The target is a flavodoxin-like domain-containing protein from Thermoplasmata, possibly just one domain of it.

Target sequence: MKVCIVYDSKYGNGKKCVEYLQHIIAAKKYDVEIFSVHETKPSSLPKADYYIFSSPTHIGSPTRKMKKFLRNLSVTKANYALMTTCIDFKTKALQKMEKILQNKGMIKASDGIKIKVNGMKGSLEESYKQKLEEFADKMFSTYPKDA

Starting minibinder, 72 residues: GLSAEELEAMTVYEIIRYIVENFDNDEANPDDLRFIILAAYIAAEKAEEQGDDDMAEMLRDHARHYERRLRQ

Folding the sequences together gives this model.
């Protein structure tokens, strides 16, 4: 199984989450690669079995860079899940990203995750690693592992 | 919408939550967008006064983006 993680992070919290998520997925013996929206064109993404998109929440929304990346995504009919880092859980970031991906014909494989941050450069919530582990477990529960 | 005086009485996070709950930033009409711009600049100044320069920069960046959208 190949997993492609695409993220935007200006303040480091999102990158920490994505790096830990990469560690979890690699420990499951899946092939996983990380791409920053600042260094990668949507057309340059490798073909993968699963895509994870992560953006911080800015004023209730994903970043403009992430929205543009998703609108220009060439991949379709692939499985995805979403993550956001947010100060306020009433964020609409996951919903907005999901709407773009639905219009592209992507397949929502699991519920998105919200990771709380205590400010733009503030700490991640104490349970973020456990939440990412649960997120990864749910994400891959619909695909039988080859034992 | 709220007056500038009412916004000045709110915390940064209360202002942001008000914007999120009452508007769609992607689809806001010009009058709503003018309010969002005012609210974002007020919140940015409050964040700067509290030493949260990153929050202030994020808010001002969005306000400037919304201003550019009004001119189109």
């Amino acid at each position: 199984m190949k997993v492609c993680i695409v993220y935007d992070s200006k303040y480091g919290n999102g990158k920490k989450c994505v790096e830990y998520l990469q560690h979890i997925i690699a420990a499951k013996k899946y092939d996983v690669e990380i791409f920053s929206v600042h260094e990668t064109k949507p057309s340059s993404l490798p073909k993968a079995d699963y895509y994870i998109f992560s953006s911080p929440t800015h004023i209730g929304s994903p970043t403009r860079k992430m929205k543009k990346f998703l609108r220009n995504l060439s991949v379709t009919k692939a499985n995805y899940a979403l993550m956001t880092t947010c100060i306020d859980f009433k964020t609409k970031a996951l919903q907005k990203m999901e709407k773009i991906l639905q219009n592209k014909g992507m397949i929502k494989a699991s519920d998105g995750i919200k990771i709380k941050v205590n400010g733009m450069k503030g700490s991640l919530e104490e349970s973020y690693k456990q939440k990412l582990e649960e997120f990864a477990d749910k994400m891959f529960s619909t695909y039988p592992k080859d034992a | 919408g709220l007056s500038a005086e009412e916004l000045e009485a709110m915390t940064v996070y209360e202002i942001i939550r008000y914007i999120v709950e009452n508007f769609d930033n992607d689809e806001a009409n010009p009058d709503d967008l003018r309010f969002i711009i005012l609210a974002a600049y007020i919140a940015a100044e409050k964040a700067e006064e509290q030493g949260d320069d990153d929050m202030a920069e994020m808010l001002r960046d969005h306000a400037r983006h919304y201003e550019r959208r009004l001119r189109q």

The target's site is mostly loops, carrying Tyr11, His58, Ile59, Ile87, Asp88 and Met120, along with several lysines and the helical Arg64. The binder meets it with helix 2, the following loop and helix 4. All structures and outcomes here are computed predictions, judged at the interface rather than measured. Mutations are always in the binder, and the starting design is the first lead.

## Design 1

N25D + H65L is predicted to diminish binding sharply. Loop residue Asn25 trades its hydrogen bond to the target's Ile59 backbone for a salt bridge to Lys96, perhaps because aspartate has no side-chain donor. On helix 4, Leu65 only grazes the target's Arg64, where histidine packed, and the binder's Asp61 loses its bridge to that arginine.

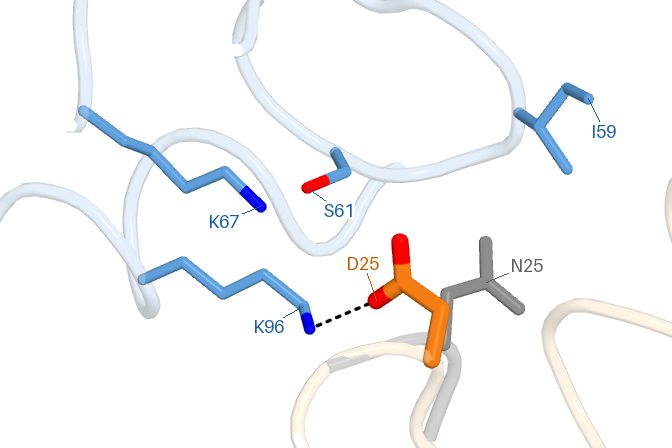
N25D near target Ile59, Ser61, Lys67 and Lys96, with the old side chain gray, the new one orange and target residues blue. Here and below, any dashes link polar atoms that lie close in one sampled model; the text follows the consensus of the predictions, so the two can differ.

## Design 2

With R17Q + M55E, computed binding goes far down. Arg17 on helix 2 paired with target Asp88, and Met55 on helix 4 packed against target Met120. One mutation removes a charge and the other puts one into a greasy contact; no reliable pose emerges.

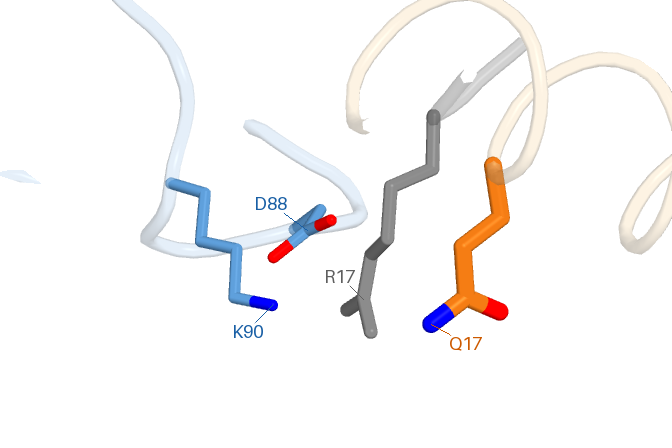
R17Q with target Asp88 and Lys90.

## Design 3

E8R + D54P scores above the start and becomes the current lead. Position 8 makes no lasting contact either way. Pro54 gives up aspartate's salt bridge to target Lys121 but still packs on it, Tyr11 and Met120, while the binder's Glu57 gains a hydrogen bond to Tyr11. Proline may steady the beginning of helix 4, though its effect isn't isolated.

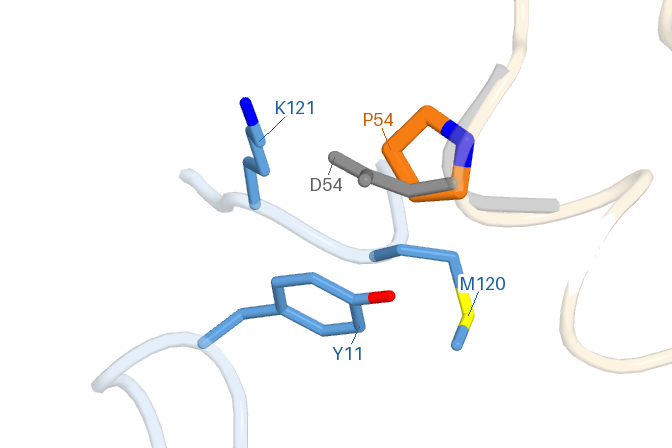
D54P with target Tyr11, Met120 and Lys121.

## Design 4

Y13F + M58H scores far below the current lead. Phe13 on helix 2 keeps packing on target Ile87 and adds Asp88. On helix 4, histidine holds methionine's contacts with target His58 and Met120 but loses Ile59, possibly being too rigid and polar. The binder's Glu57 also lets go of target Lys10 and Tyr11.

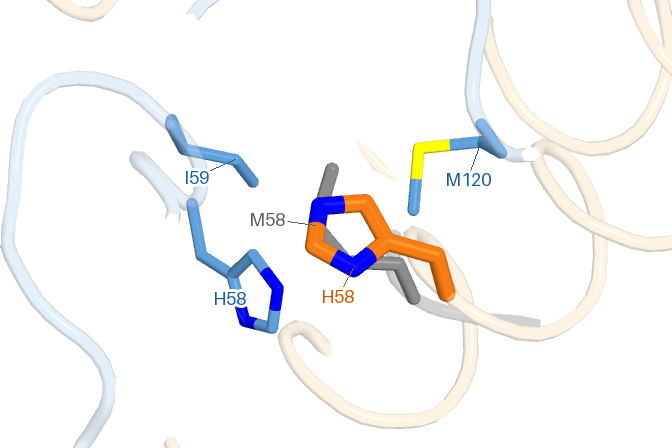
M58H with target His58, Ile59 and Met120.

## Design 5

L2P + A40T + Y41W is predicted to boost binding, and all three carry forward. Thr40 on helix 3 now brushes target Ile59, while positions 2 and 41 have no steady target contact before or after. The contacts don't explain this gain.

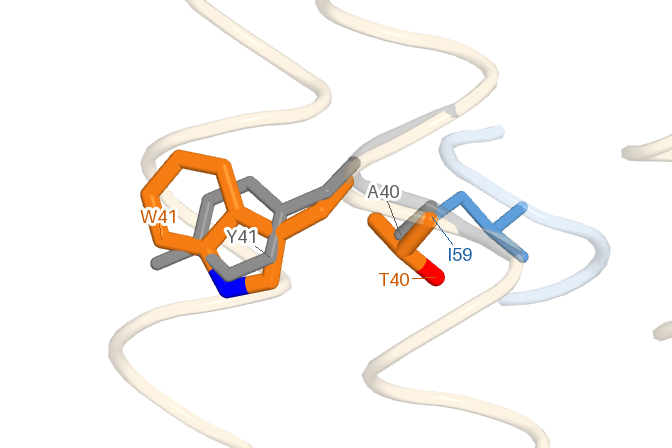
A40T and Y41W with target Ile59.

## Design 6

Computed binding drops steeply with D26K + E57W. Loop residue Asp26 bridged target Lys67 and Lys96, which probably repel a lysine. Glu57 held target Lys10 and Tyr11, and tryptophan keeps neither. The binder's Ile19, Val20 and Asn25 lose contacts too.

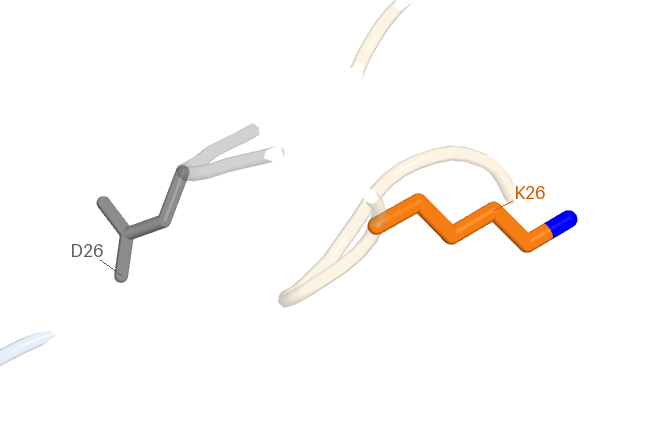
D26K, with the old binder laid onto the new pose and no target residue near enough to draw.

## Design 7

P54N + M55K falls far below the current lead in score, with no dependable pose. Both original residues packed on target Met120. Their replacements are polar, and Lys55 may also be unwelcome near the target's Lys121.

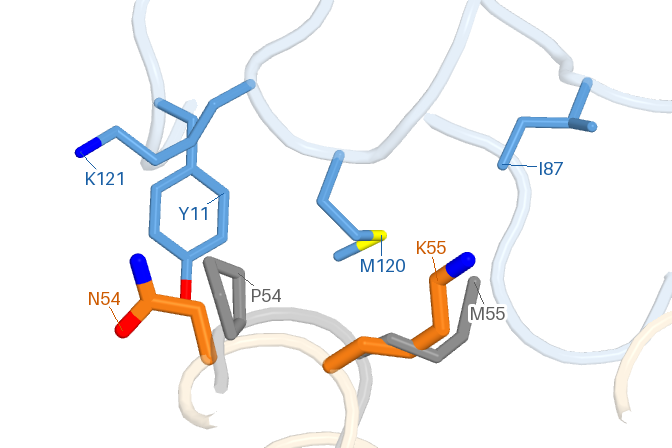
P54N and M55K laid onto the earlier pose, with target Tyr11, Ile87, Met120 and Lys121.

## Design 8

For M55F + M58E, the prediction is greatly diminished binding and an uncertain placement. Met58 spanned target His58, Ile59 and Met120, a costly place to bury a carboxylate. Phe55 stays hydrophobic, but can't be judged apart from its partner.

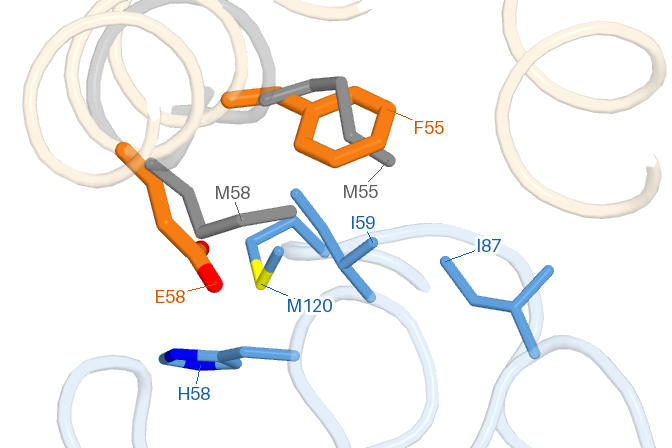
M58E and M55F with target His58, Ile59, Ile87 and Met120.

## Design 9

R17L + E21L + T40V sends computed binding well down. Leu17 rests on target Lys90 in place of the bridge to Asp88, and position 21 still just skims Lys90. Val40 packs on target Ile59, but the binder's Ile19 loses that contact and Val20 comes off target Lys92. The new hydrophobic contacts apparently don't cover the losses.

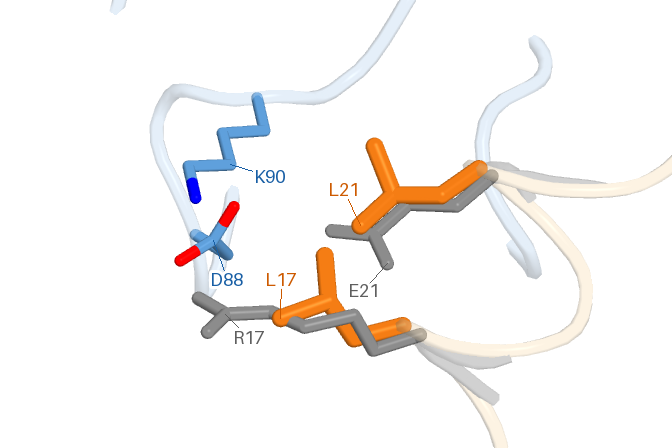
R17L and E21L with target Asp88 and Lys90.

## Design 10

T40K + P54D scores much below the current lead and cannot be placed with confidence. Asp54 restores a residue that docked in the starting design, so suspicion falls more on Lys40, which brings a charge close to the target's hydrophobic Ile59.

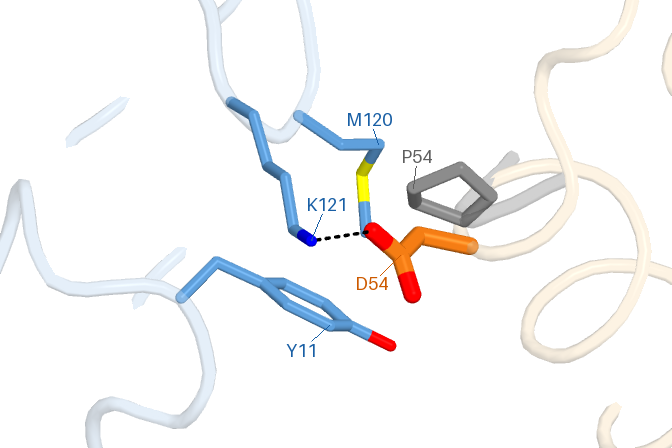
P54D with target Tyr11, Met120 and Lys121.

## Design 11

R17A + H65Y is predicted to diminish binding. Alanine cannot reach target Asp88, although the binder's Tyr13 now packs and hydrogen bonds there, perhaps compensating in part. Tyr65 lies against target Arg64 as histidine did, making the lost salt bridge the likelier cause.

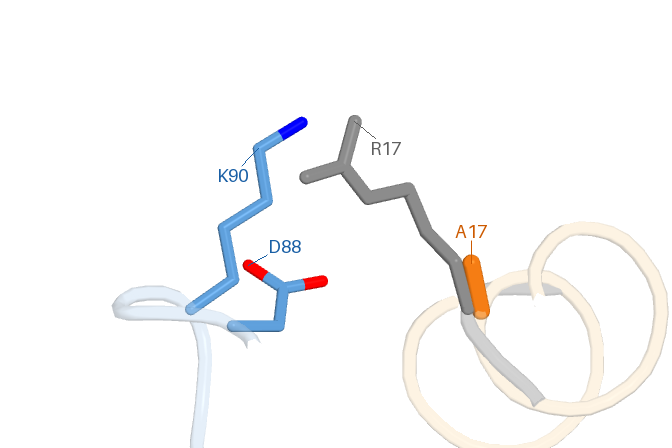
R17A with target Asp88 and Lys90.

## Design 12

Under R17E + E21Y + R68E, computed binding plunges and the pose is unresolved. Glu17 would put like charges together at target Asp88. Position 21 had only marginal contact, and any relief from removing helix 4's Arg68 from beside target Arg64 fails to rescue the design.

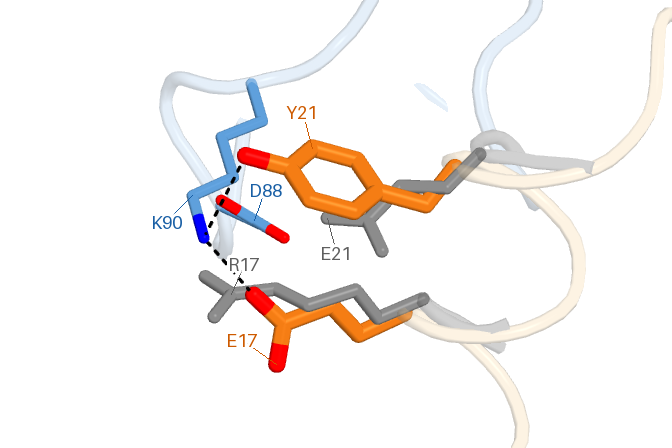
R17E and E21Y with target Asp88 and Lys90.

## Design 13

E21A + H62P scores far below the current lead. Ala21 drops a faint contact with target Lys90. Pro62 still touches target Ile59 but loses histidine's packing on His58, and the binder's Ile16 and Met58 come off Ile59. Unlike position 54, this one is well inside helix 4, where proline probably distorts the backbone.

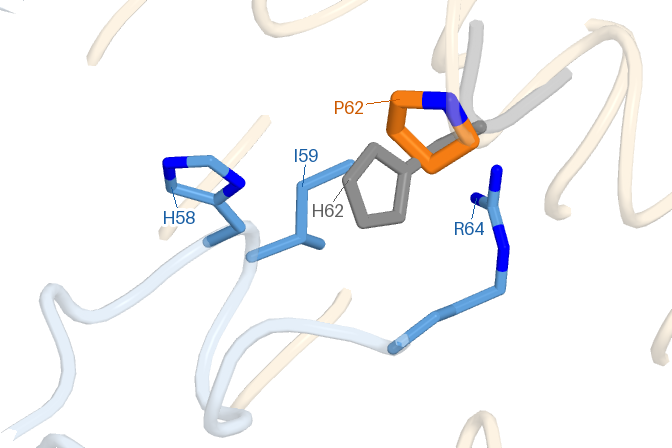
H62P with target His58, Ile59 and Arg64.

## Design 14

A large fall in computed binding follows L59K + R68M, with no trustworthy pose. The binder's Leu59 packed on target Ile59, so lysine probably disrupts that hydrophobic cluster. Met68 removes a like charge near target Arg64 and seems less suspect.

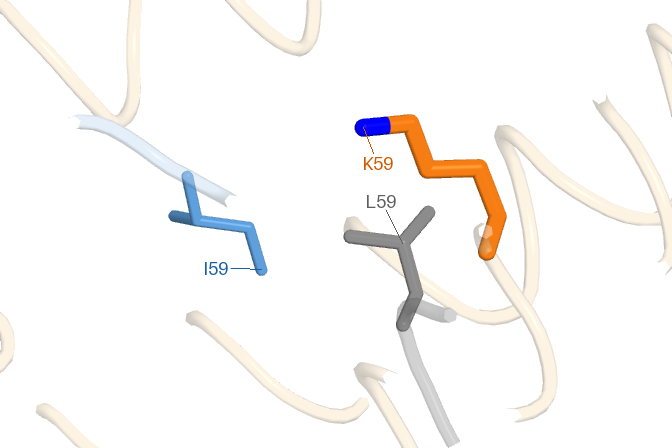
L59K with target Ile59.

## Design 15

M58S + D61N is expected to diminish binding severely, leaving the docking unclear. Serine is too small to reproduce methionine's packing on target His58, Ile59 and Met120, and asparagine lacks the charge that paired the binder's Asp61 with target Arg64.

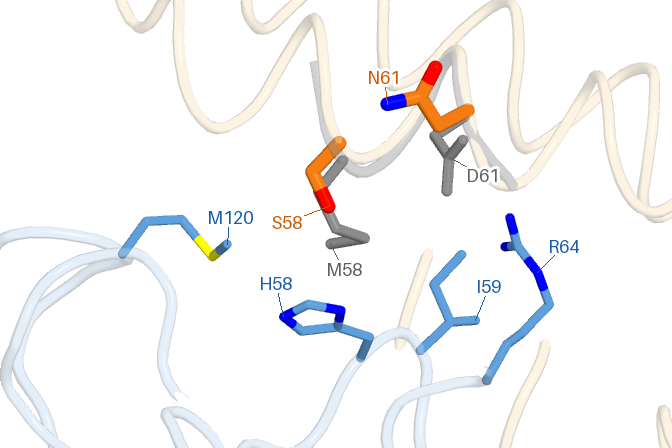
M58S and D61N laid onto the earlier pose, with target His58, Ile59, Arg64 and Met120.

## Design 16

R17N + D61S scores below the current lead. Asn17 packs on target Phe89 and Lys90 and hydrogen bonds to the Lys90 backbone, and its helix 2 neighbors gain packing there too. However, the salt bridges to target Asp88 and Arg64 both disappear, which seems to outweigh those gains.

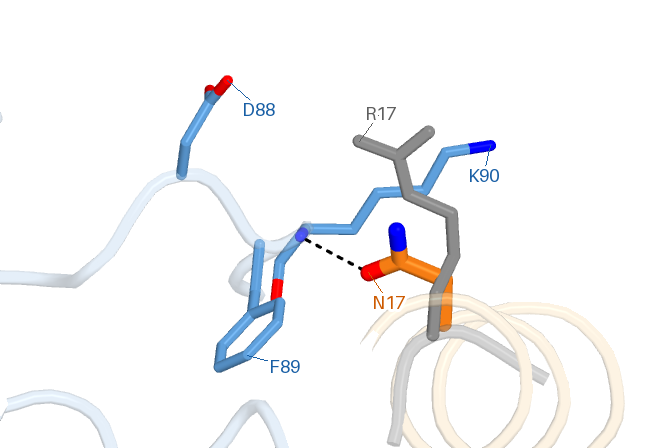
R17N with target Asp88, Phe89 and Lys90.

## Design 17

With N25E + D26F, computed binding goes down a long way. Glu25 takes over Asp26's bridges to target Lys67 and Lys96 but forfeits asparagine's hydrogen bonds to Ser61 and the Ile59 backbone. Phe26 merely grazes target Arg71, and the binder's Asp24 loses Lys96. Charge alone appears insufficient in this loop.

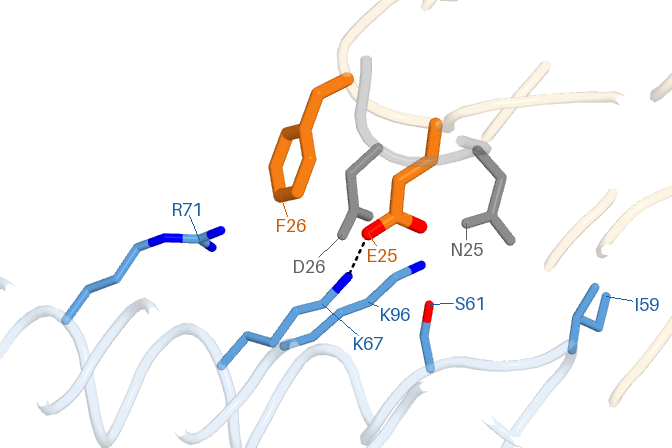
N25E and D26F with target Ile59, Ser61, Lys67, Arg71 and Lys96.

## Design 18

Y13M + R68Y is predicted to boost binding and takes the lead. Met13 packs on target Ile87 as tyrosine did. Tyr68 makes no steady contact but removes the positive charge near target Arg64. That relief may help, although the other designs that replaced Arg68 scored lower, each alongside other mutations.

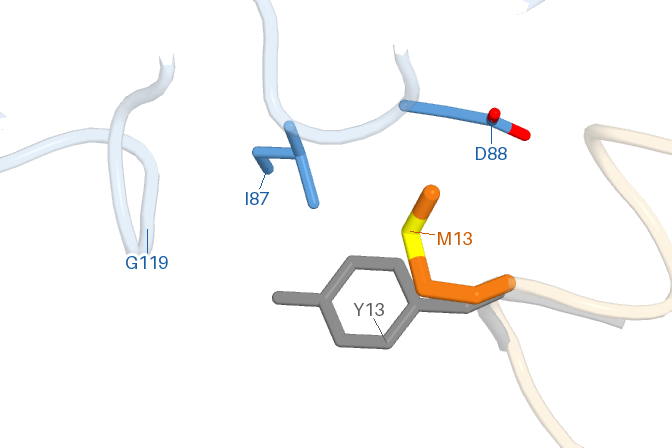
Y13M with target Ile87, Asp88 and Gly119.

## What the target wants

Design 18 is the best overall, scoring far above the start with a confidently predicted interface. It carries L2P + E8R + Y13M + A40T + Y41W + D54P + R68Y.

Final sequence: GPSAEELRAMTVMEIIRYIVENFDNDEANPDDLRFIILATWIAAEKAEEQGDDPMAEMLRDHARHYEYRLRQ

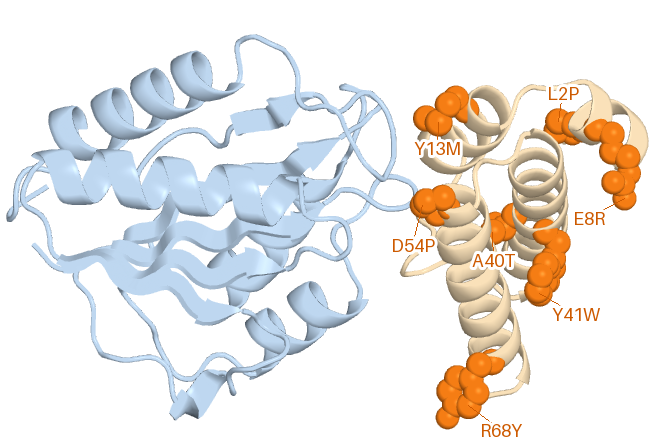
The final complex, with the target pale blue, the binder pale orange and side chains that differ from the start as orange spheres.

The predictions favor a hydrophobic center around target Ile59, His58 and Met120, supplied by the binder's Ile16, Ile19, Val20, Pro54, Met55, Met58, Leu59 and His62. Met13 covers target Ile87, and His65 lies against target Arg64.

Around that center, they favor matched charges: binder Arg17 for target Asp88, Asp24 and Asp26 for the Lys67/Lys96 patch, Glu57 for Lys10, and Asp61 for Arg64. Binder position 25 appears to need a neutral hydrogen bond donor such as asparagine, and position 68 may be better uncharged.

They disfavor charged or small polar residues at binder positions 55, 58 and 59, lysine at 26 or 40, proline in the middle of helix 4, and giving up Arg17. Since every design combined mutations, these preferences are inferences rather than isolated effects.